# Supplementary Note: A Helical Minibinder Against an AHH Domain-Containing Protein

## The two chains and the site

The target is an AHH domain-containing protein from Acinetobacter; the sequence shown may be a single domain of it. The binder is a 91-residue minibinder.

Target sequence: MARKQKNSKELGKNVTGQCSWSGKQAHHLIPETSENNQLLKDIDFKMNSASNGIMLPETPNAYISEHIGGHAIYTKAVERELNHIGKKYVNEGDRKRAVQDLQRNLDSALRHKKLSLYKTKCGKPTGLKDGDWDRYIKSSRRY

Starting binder sequence: QFHPGKIDESKIEALLSKEELSDEEKREILLELAKDPGNKEIIYKVYDLLSEDERNRMYSVDMEIEFEYPELDDFADKVMNVFMDYEDANA

Everything said here about structure or binding is computed; none of it has been measured.

The site on the target is rich in positive charge. Its helices present Arg80, Glu81, Asn83, His84, Lys87, Asp132, Asp134, Arg135, Lys138, Ser139, Arg141 and Arg142, and a loop adds Lys129, Asp130 and Gly131. The binder meets this surface with its fourth and fifth helices. Acidic binder residues, among them Glu52, Asp62, Glu66, Asp77, Asp85, Glu87 and Asp88, form salt bridges with the target's lysines and arginines. Between them, binder Tyr59, Met63, Phe67, Met80 and Met84 supply aromatic and greasy contact, while Asn56 and Ser60 add hydrogen bonds.

Each variant below is compared with the working design, meaning the best sequence so far.

## The fourth helix at the target loop

The first variant puts histidine in place of Asn56. In the working design, Asn56 lies against target Lys129 and Gly131, and its side chain hydrogen-bonds to the backbone of Asp130 and Gly131 and to Asp132. If the histidine swap is tested, the prediction is that it should come out far behind the working design, which stays as it is. His56 keeps Lys129 and the Asp132 hydrogen bond but loses the backbone bonds, and binder Glu52 loses its salt bridge with Lys129. The larger ring probably suits this close loop contact less well.

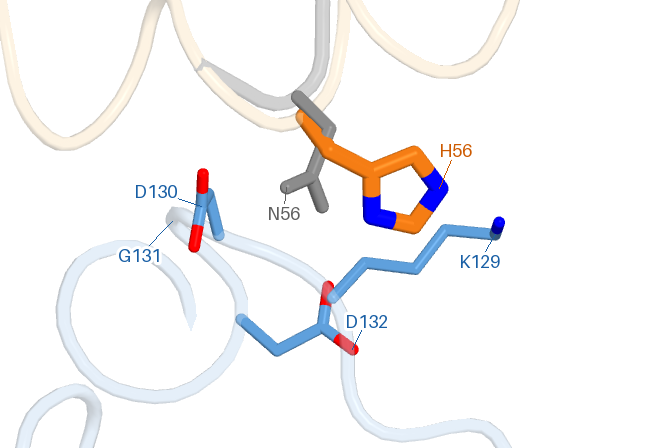
Histidine (orange) in place of Asn56 (gray), with target residues Lys129, Asp130, Gly131 and Asp132 in blue. These views use one predicted model apiece and draw its polar contacts as dashes; the discussion ignores those that don't recur across predictions.

Next comes aspartate in place of Tyr59, whose ring rests against target Asp134 and Arg135. Introducing this swap into the binder greatly lowers its predicted affinity for the target, so Tyr59 is kept. The model finds no reliable placement for the variant, so new contacts cannot be read. A likely reason is the loss of the broad aromatic surface, which a short acid cannot replace.

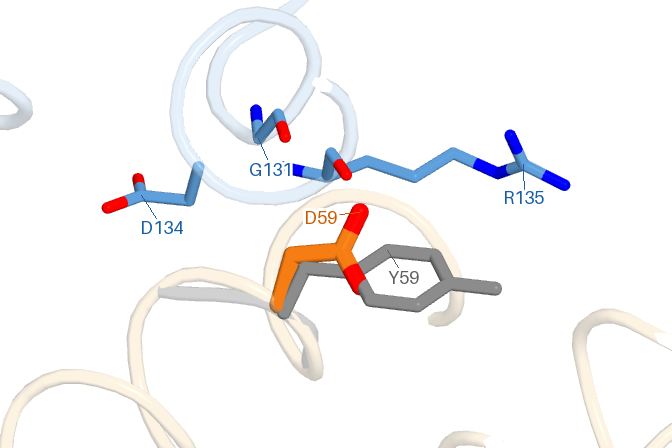
Aspartate in place of Tyr59, laid onto the earlier design's pose, with target residues Gly131, Asp134 and Arg135.

## The fifth helix near Lys138 and Arg142

The third variant has glutamate in place of Asp85, which forms a salt bridge with target Arg142. Once glutamate is in the sequence, predicted affinity will be much lower, and the working design is unchanged. Again no dependable pose emerges. The negative charge is still there, so charge alone does not explain the result; the extra length may fit poorly, but that is tentative.

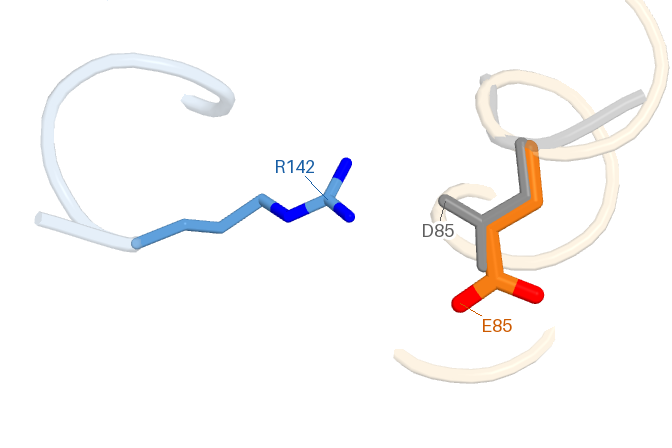
Glutamate in place of Asp85, laid onto the earlier design's pose, with target residue Arg142.

The same position then receives asparagine in place of Asp85, a swap close in size but without the charge that pairs with Arg142. The predicted binding outcome, with the working design as the point of comparison, is a loss, though not among the large ones. Asp85 remains. Asn85 holds no lasting contact with the target, which fits the loss of a charge partner for Arg142.

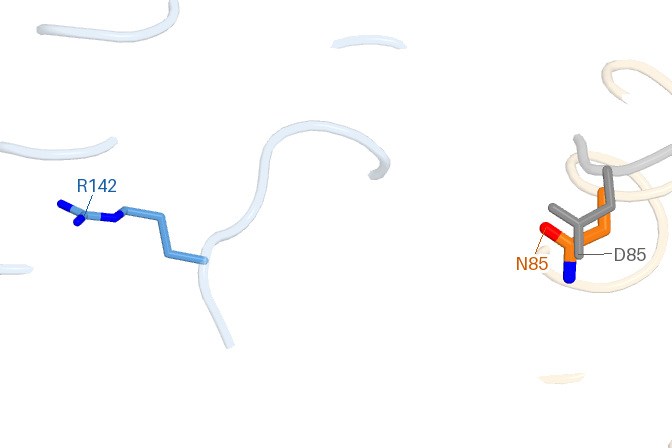
Asparagine in place of Asp85, with target residue Arg142.

Leucine in place of Met80 is a swap of one greasy side chain for another. Met80 lies against target Lys138. There is reason to expect, from the prediction, that leucine makes binding to the target weaker, by a plain margin, and Met80 stays. Leu80 still rests against Lys138, and binder Arg57 moves away from the like-charged target Arg80, which should not hurt. The contacts do not explain this result.

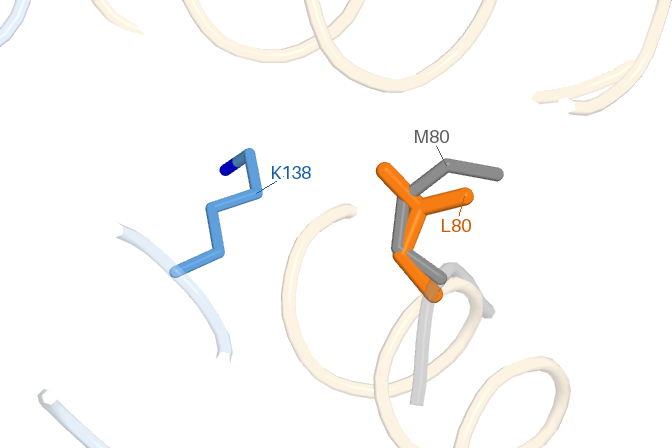
Leucine in place of Met80, with target residue Lys138.

## Tyr59 and residue 56 on the fourth helix

Glutamate in place of Tyr59 tests a longer acid where the tyrosine ring covers target Asp134 and Arg135. Status of this variant: predicted affinity greatly diminished versus the working design, which keeps its tyrosine. The model settles on no clear pose. Glutamate has more reach than aspartate but is no more aromatic, so the missing ring remains the simplest explanation.

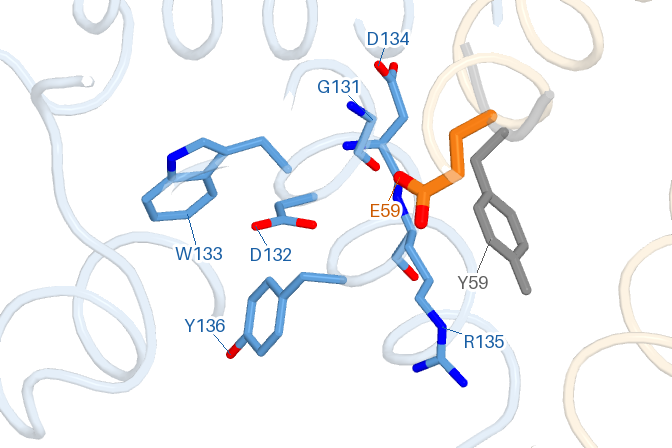
Glutamate in place of Tyr59, laid onto the earlier design's pose, with target residues Gly131, Asp132, Trp133, Asp134, Arg135 and Tyr136.

Serine in place of Asn56 returns to the loop contact, where Asn56 touches Lys129 and Gly131 and hydrogen-bonds to Asp132 and to the backbone of Asp130 and Gly131. If this swap is tested, the prediction is that it should come out ahead of the working design, by a plain margin. It is carried forward. The Ser56 side chain hydrogen-bonds to Asp132 and to the backbone of Gly131 and Asp132, and still rests against Lys129. A small polar group probably suits this crowded, polar spot.

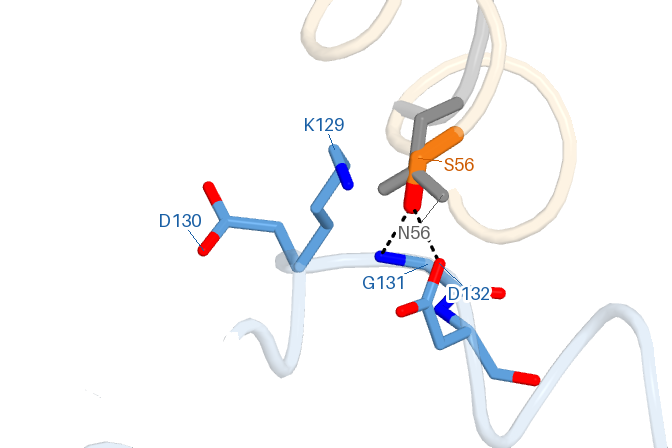
Serine in place of Asn56, with target residues Lys129, Asp130, Gly131 and Asp132.

The following variant places lysine in place of Ser56, replacing that compact hydroxyl and its loop hydrogen bonds with a long, positively charged chain. Introducing lysine into the binder greatly lowers its predicted affinity for the target, and Ser56 stays. Lys56 gains a salt bridge with Asp132 and still touches Lys129, but the backbone hydrogen bonds vanish, as does binder Glu52's salt bridge with Lys129. The new charge pair apparently does not repay those losses.

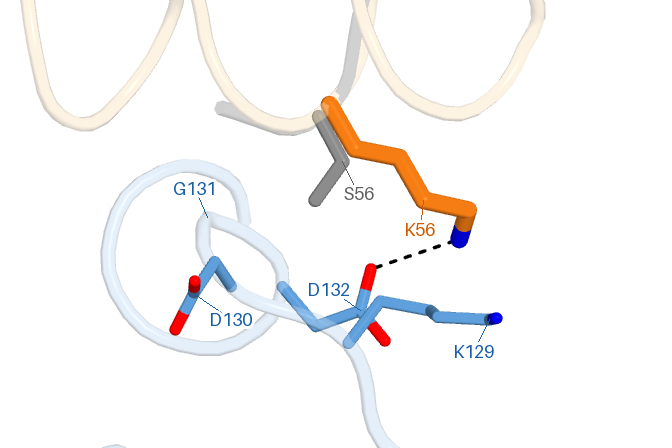
Lysine in place of Ser56, with target residues Lys129, Asp130, Gly131 and Asp132.

## The fourth helix facing Arg80 and Lys87

Methionine in place of Phe67 exchanges an aromatic ring for a flexible greasy chain. Phe67 lies against target Asn83 and Lys87. Once methionine is in the sequence, predicted affinity will be about unchanged, and the working design keeps phenylalanine. Met67 touches Asn83 but no longer Lys87. Its greasy character probably preserves enough of the contact, so a ring does not seem essential here.

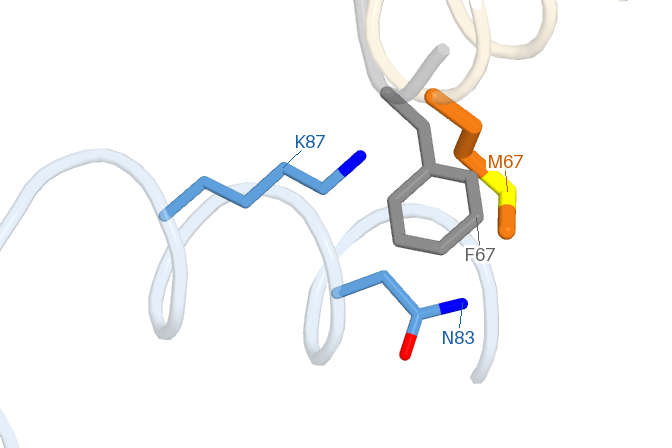
Methionine in place of Phe67, with target residues Asn83 and Lys87.

Valine in place of Arg57 removes a positive charge that sits close to target Arg80, an apparently unfavorable pairing. The predicted binding outcome, with the working design as the point of comparison, is a large loss, and Arg57 stays. Val57 only grazes Asp130 and Gly131. Binder Tyr59 gains a hydrogen bond to Arg135, while Ser60 loses one to Asp134. A greasy side chain probably suits this polar, charged edge poorly.

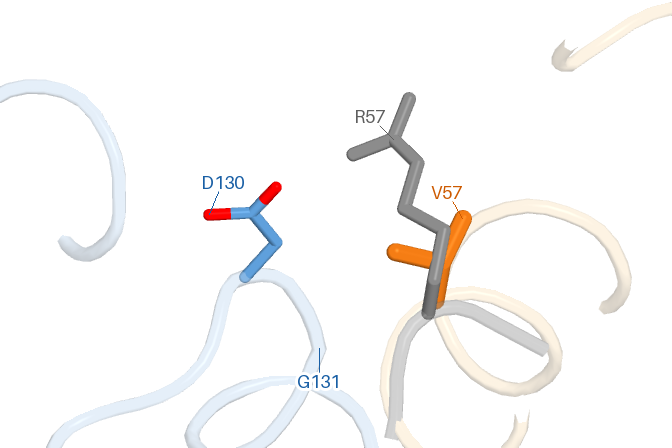
Valine in place of Arg57, with target residues Asp130 and Gly131.

Phenylalanine in place of Glu64 removes an acid that forms a salt bridge with target Arg80 in the working design. There is reason to expect, from the prediction, that this swap makes binding to the target much weaker; Glu64 is retained. Phe64 finds no stable contact. Binder Arg57 gains a salt bridge with Asp130, but Ser56 loses its hydrogen bond to the backbone of Asp132. Losing the negative charge opposite Arg80 is the likeliest cause.

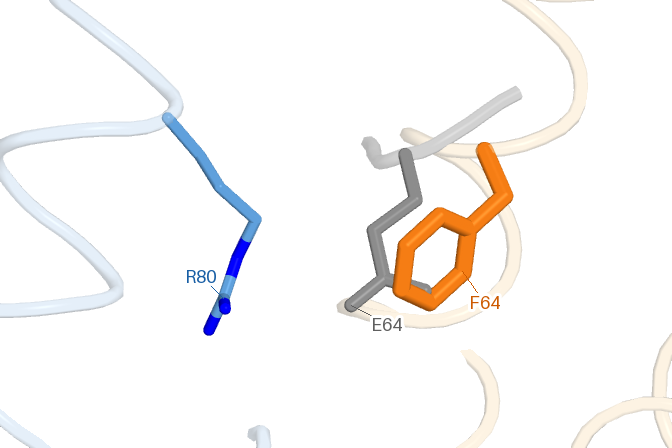
Phenylalanine in place of Glu64, with target residue Arg80.

## The fifth helix over Lys138

Tyrosine in place of Asp77 trades a salt bridge with target Lys138 for a large aromatic side chain. Status of this variant: predicted affinity greatly diminished versus the working design, so Asp77 stays. Tyr77 does lie against Lys138, so contact is not lost, only changed in kind. The lysine probably gains more from an opposite charge than from a ring.

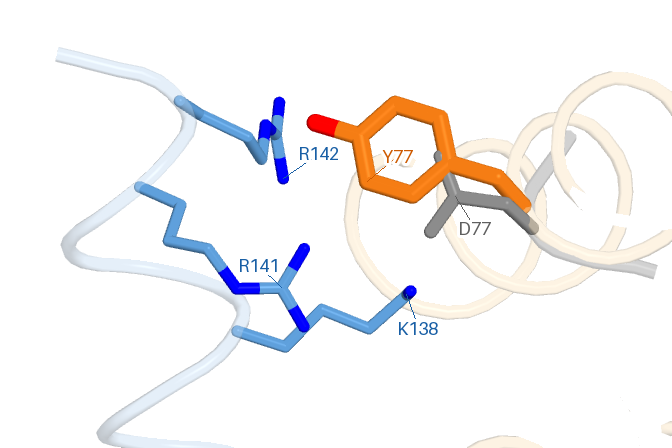
Tyrosine in place of Asp77, with target residues Lys138, Arg141 and Arg142.

Aspartate in place of Met84 tests the reverse exchange, acid for grease. Met84 spreads over target Arg135, Lys138 and Ser139. If this swap is tested, the prediction is that it should come out far behind the working design, which keeps methionine. No trustworthy pose is found. Despite the basic residues nearby, a short acid probably cannot replace the long side chain's greasy coverage.

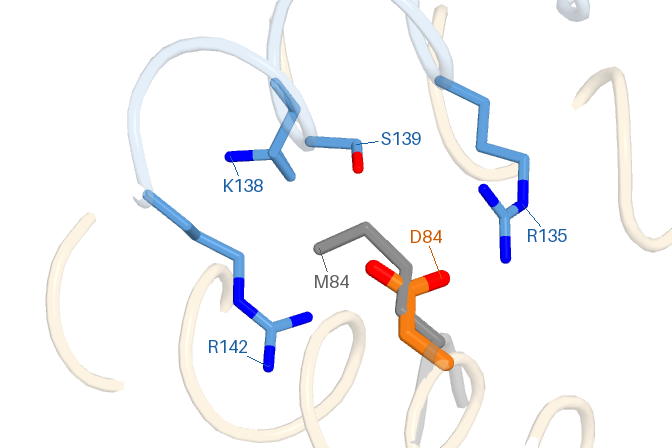
Aspartate in place of Met84, laid onto the earlier design's pose, with target residues Arg135, Lys138, Ser139 and Arg142.

## The fourth helix beside Lys129 and Arg135

Leucine in place of Asp53 changes a residue at the rim, where the aspartate has only slight contact with target Lys129. Introducing leucine into the binder greatly lowers its predicted affinity for the target, and Asp53 stays. The variant has no clear pose. So slight a contact does not account for so large a loss, though removing a negative charge near a lysine may contribute.

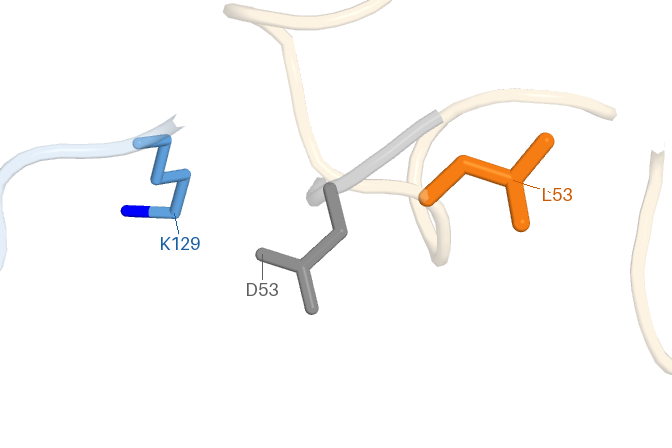
Leucine in place of Asp53, laid onto the earlier design's pose, with target residue Lys129.

Lysine in place of Tyr59 brings a positive charge to the spot where tyrosine lies against target Asp134 and Arg135. Once lysine is in the sequence, predicted affinity will be much lower; the working design keeps Tyr59. The pose is again unresolved. Acids and a base all fail here in the predictions, which points to the lost aromatic ring rather than to the sign of the charge.

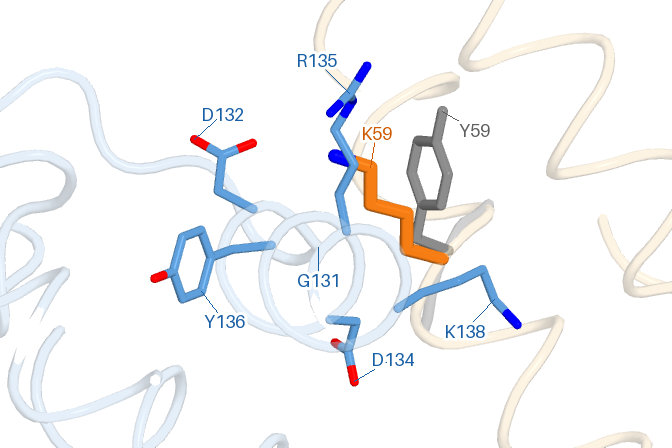
Lysine in place of Tyr59, laid onto the earlier design's pose, with target residues Gly131, Asp132, Asp134, Arg135, Tyr136 and Lys138.

Histidine in place of Arg57 offers a polar ring where arginine sits close to like-charged target Arg80. The predicted binding outcome, with the working design as the point of comparison, is a wash, and Arg57 is kept. His57 rests against Asp130, and binder Tyr59 adds contact with Lys138. Unlike valine, histidine is polar, which probably helps this edge tolerate it.

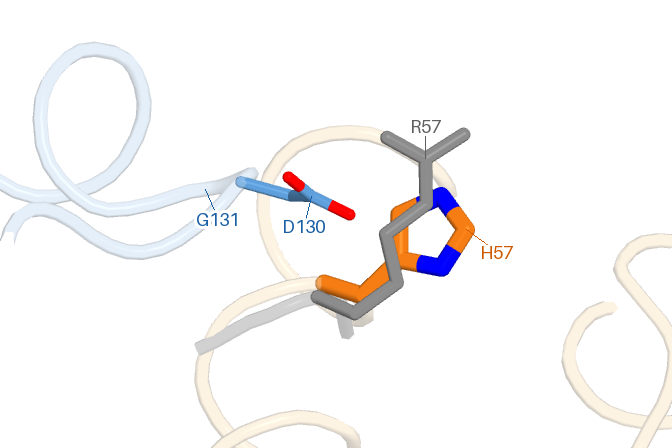
Histidine in place of Arg57, with target residues Asp130 and Gly131.

## Residue 67 against the Arg80 to Lys87 helix

Leucine in place of Phe67 puts a smaller, branched greasy side chain where the ring lies against target Asn83 and Lys87. There is reason to expect, from the prediction, that this swap makes binding to the target stronger, by a plain margin. Leucine enters the working design. Leu67 touches Arg80, Asn83, His84 and Lys87, and its backbone hydrogen-bonds to Lys87, although binder Glu52 loses its salt bridge with Lys129. The compact shape probably allows this wider contact.

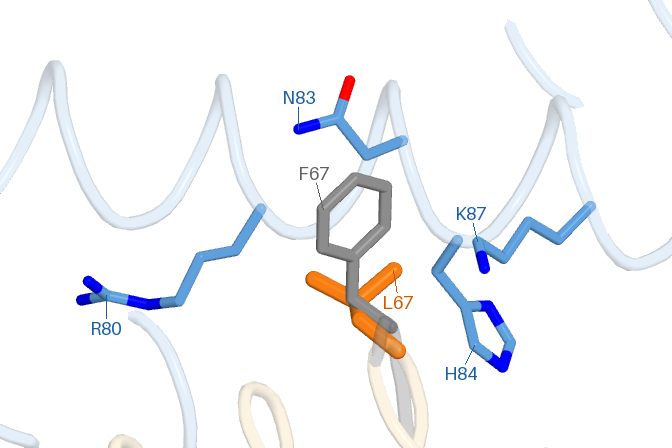
Leucine in place of Phe67, with target residues Arg80, Asn83, His84 and Lys87.

## The fifth helix at Arg135, and the first helix

Lysine in place of Glu87 reverses the charge of a residue that forms a salt bridge with target Arg135. Status of this variant: predicted affinity greatly diminished versus the working design, and Glu87 remains. No dependable pose is available to show new contacts. Setting a positive charge near Arg135 probably replaces attraction with repulsion.

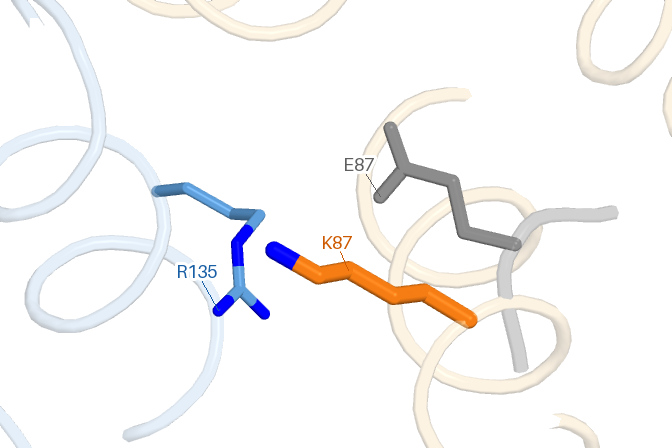
Lysine in place of Glu87, with target residue Arg135.

Methionine in place of Glu13 alters the first helix, where the glutamate has no lasting contact with the target. If this swap is tested, the prediction is that it should come out about level with the working design, which is left unchanged. Met13 makes no lasting contact either, and binder Ser60 loses a hydrogen bond to Arg80. Distance from the interface probably explains the small effect.

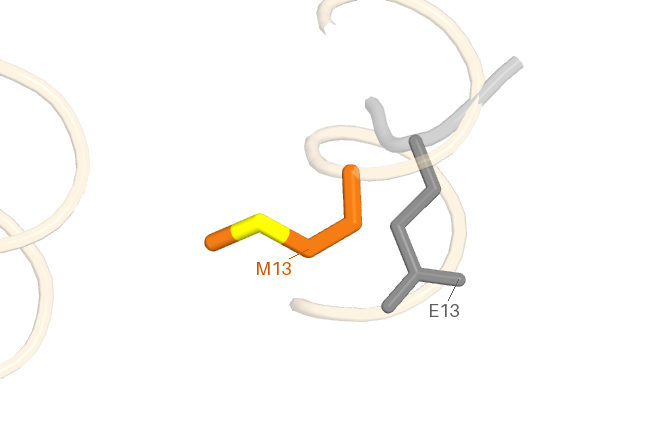
Methionine in place of Glu13, with no target residue close enough to be drawn.

## The final design and what the site favors

The best design overall carries serine at position 56 and leucine at position 67, and its predicted binding is far better than that of the starting design. Each swap is predicted to help when added singly.

Final binder sequence: QFHPGKIDESKIEALLSKEELSDEEKREILLELAKDPGNKEIIYKVYDLLSEDERSRMYSVDMEIELEYPELDDFADKVMNVFMDYEDANA

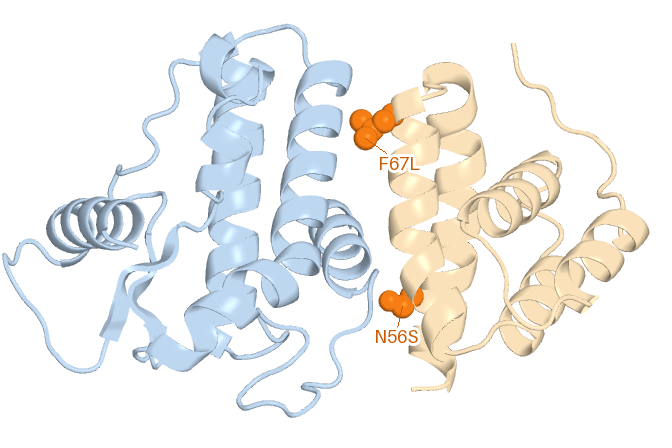
The whole final complex, target in pale blue and binder in pale orange, with the side chains that differ from the start as orange spheres.

The predictions favor a binder that answers this basic surface with well-placed acids. On the fifth helix, Asp77 faces Lys138, Asp85 faces Arg142 and Glu87 faces Arg135; on the fourth, Glu64 faces Arg80. Every swap tried at these positions is predicted to weaken binding. Neutral replacements fail at 64, 77 and 85, and a reversed charge fails at 87. Even glutamate fails at 85, so the length of the acid may matter as well as its charge.

Between the acids, the site favors greasy or aromatic cover. Position 59 calls for tyrosine over Asp134 and Arg135, since charged replacements of either sign fail there. Position 84 favors methionine over a short acid. Position 80 favors methionine over leucine, for reasons the contacts do not show. Position 67 accepts phenylalanine or methionine about equally, with leucine the best of the three.

At the loop, position 56 favors a small polar side chain that can hydrogen-bond to the backbone; histidine and lysine both do worse. Position 57 tolerates arginine or histidine but not valine. Asp53 is also best left alone, though the reason is uncertain. Position 13, away from the target, offers little to gain from the one swap tried.

For a new binder to this site, the predictions favor keeping the acids opposite the lysines and arginines, keeping the tyrosine and methionine cover between them, and using something small and polar at the loop. They advise against adding positive charge beside Arg135, or greasy side chains along the charged rim.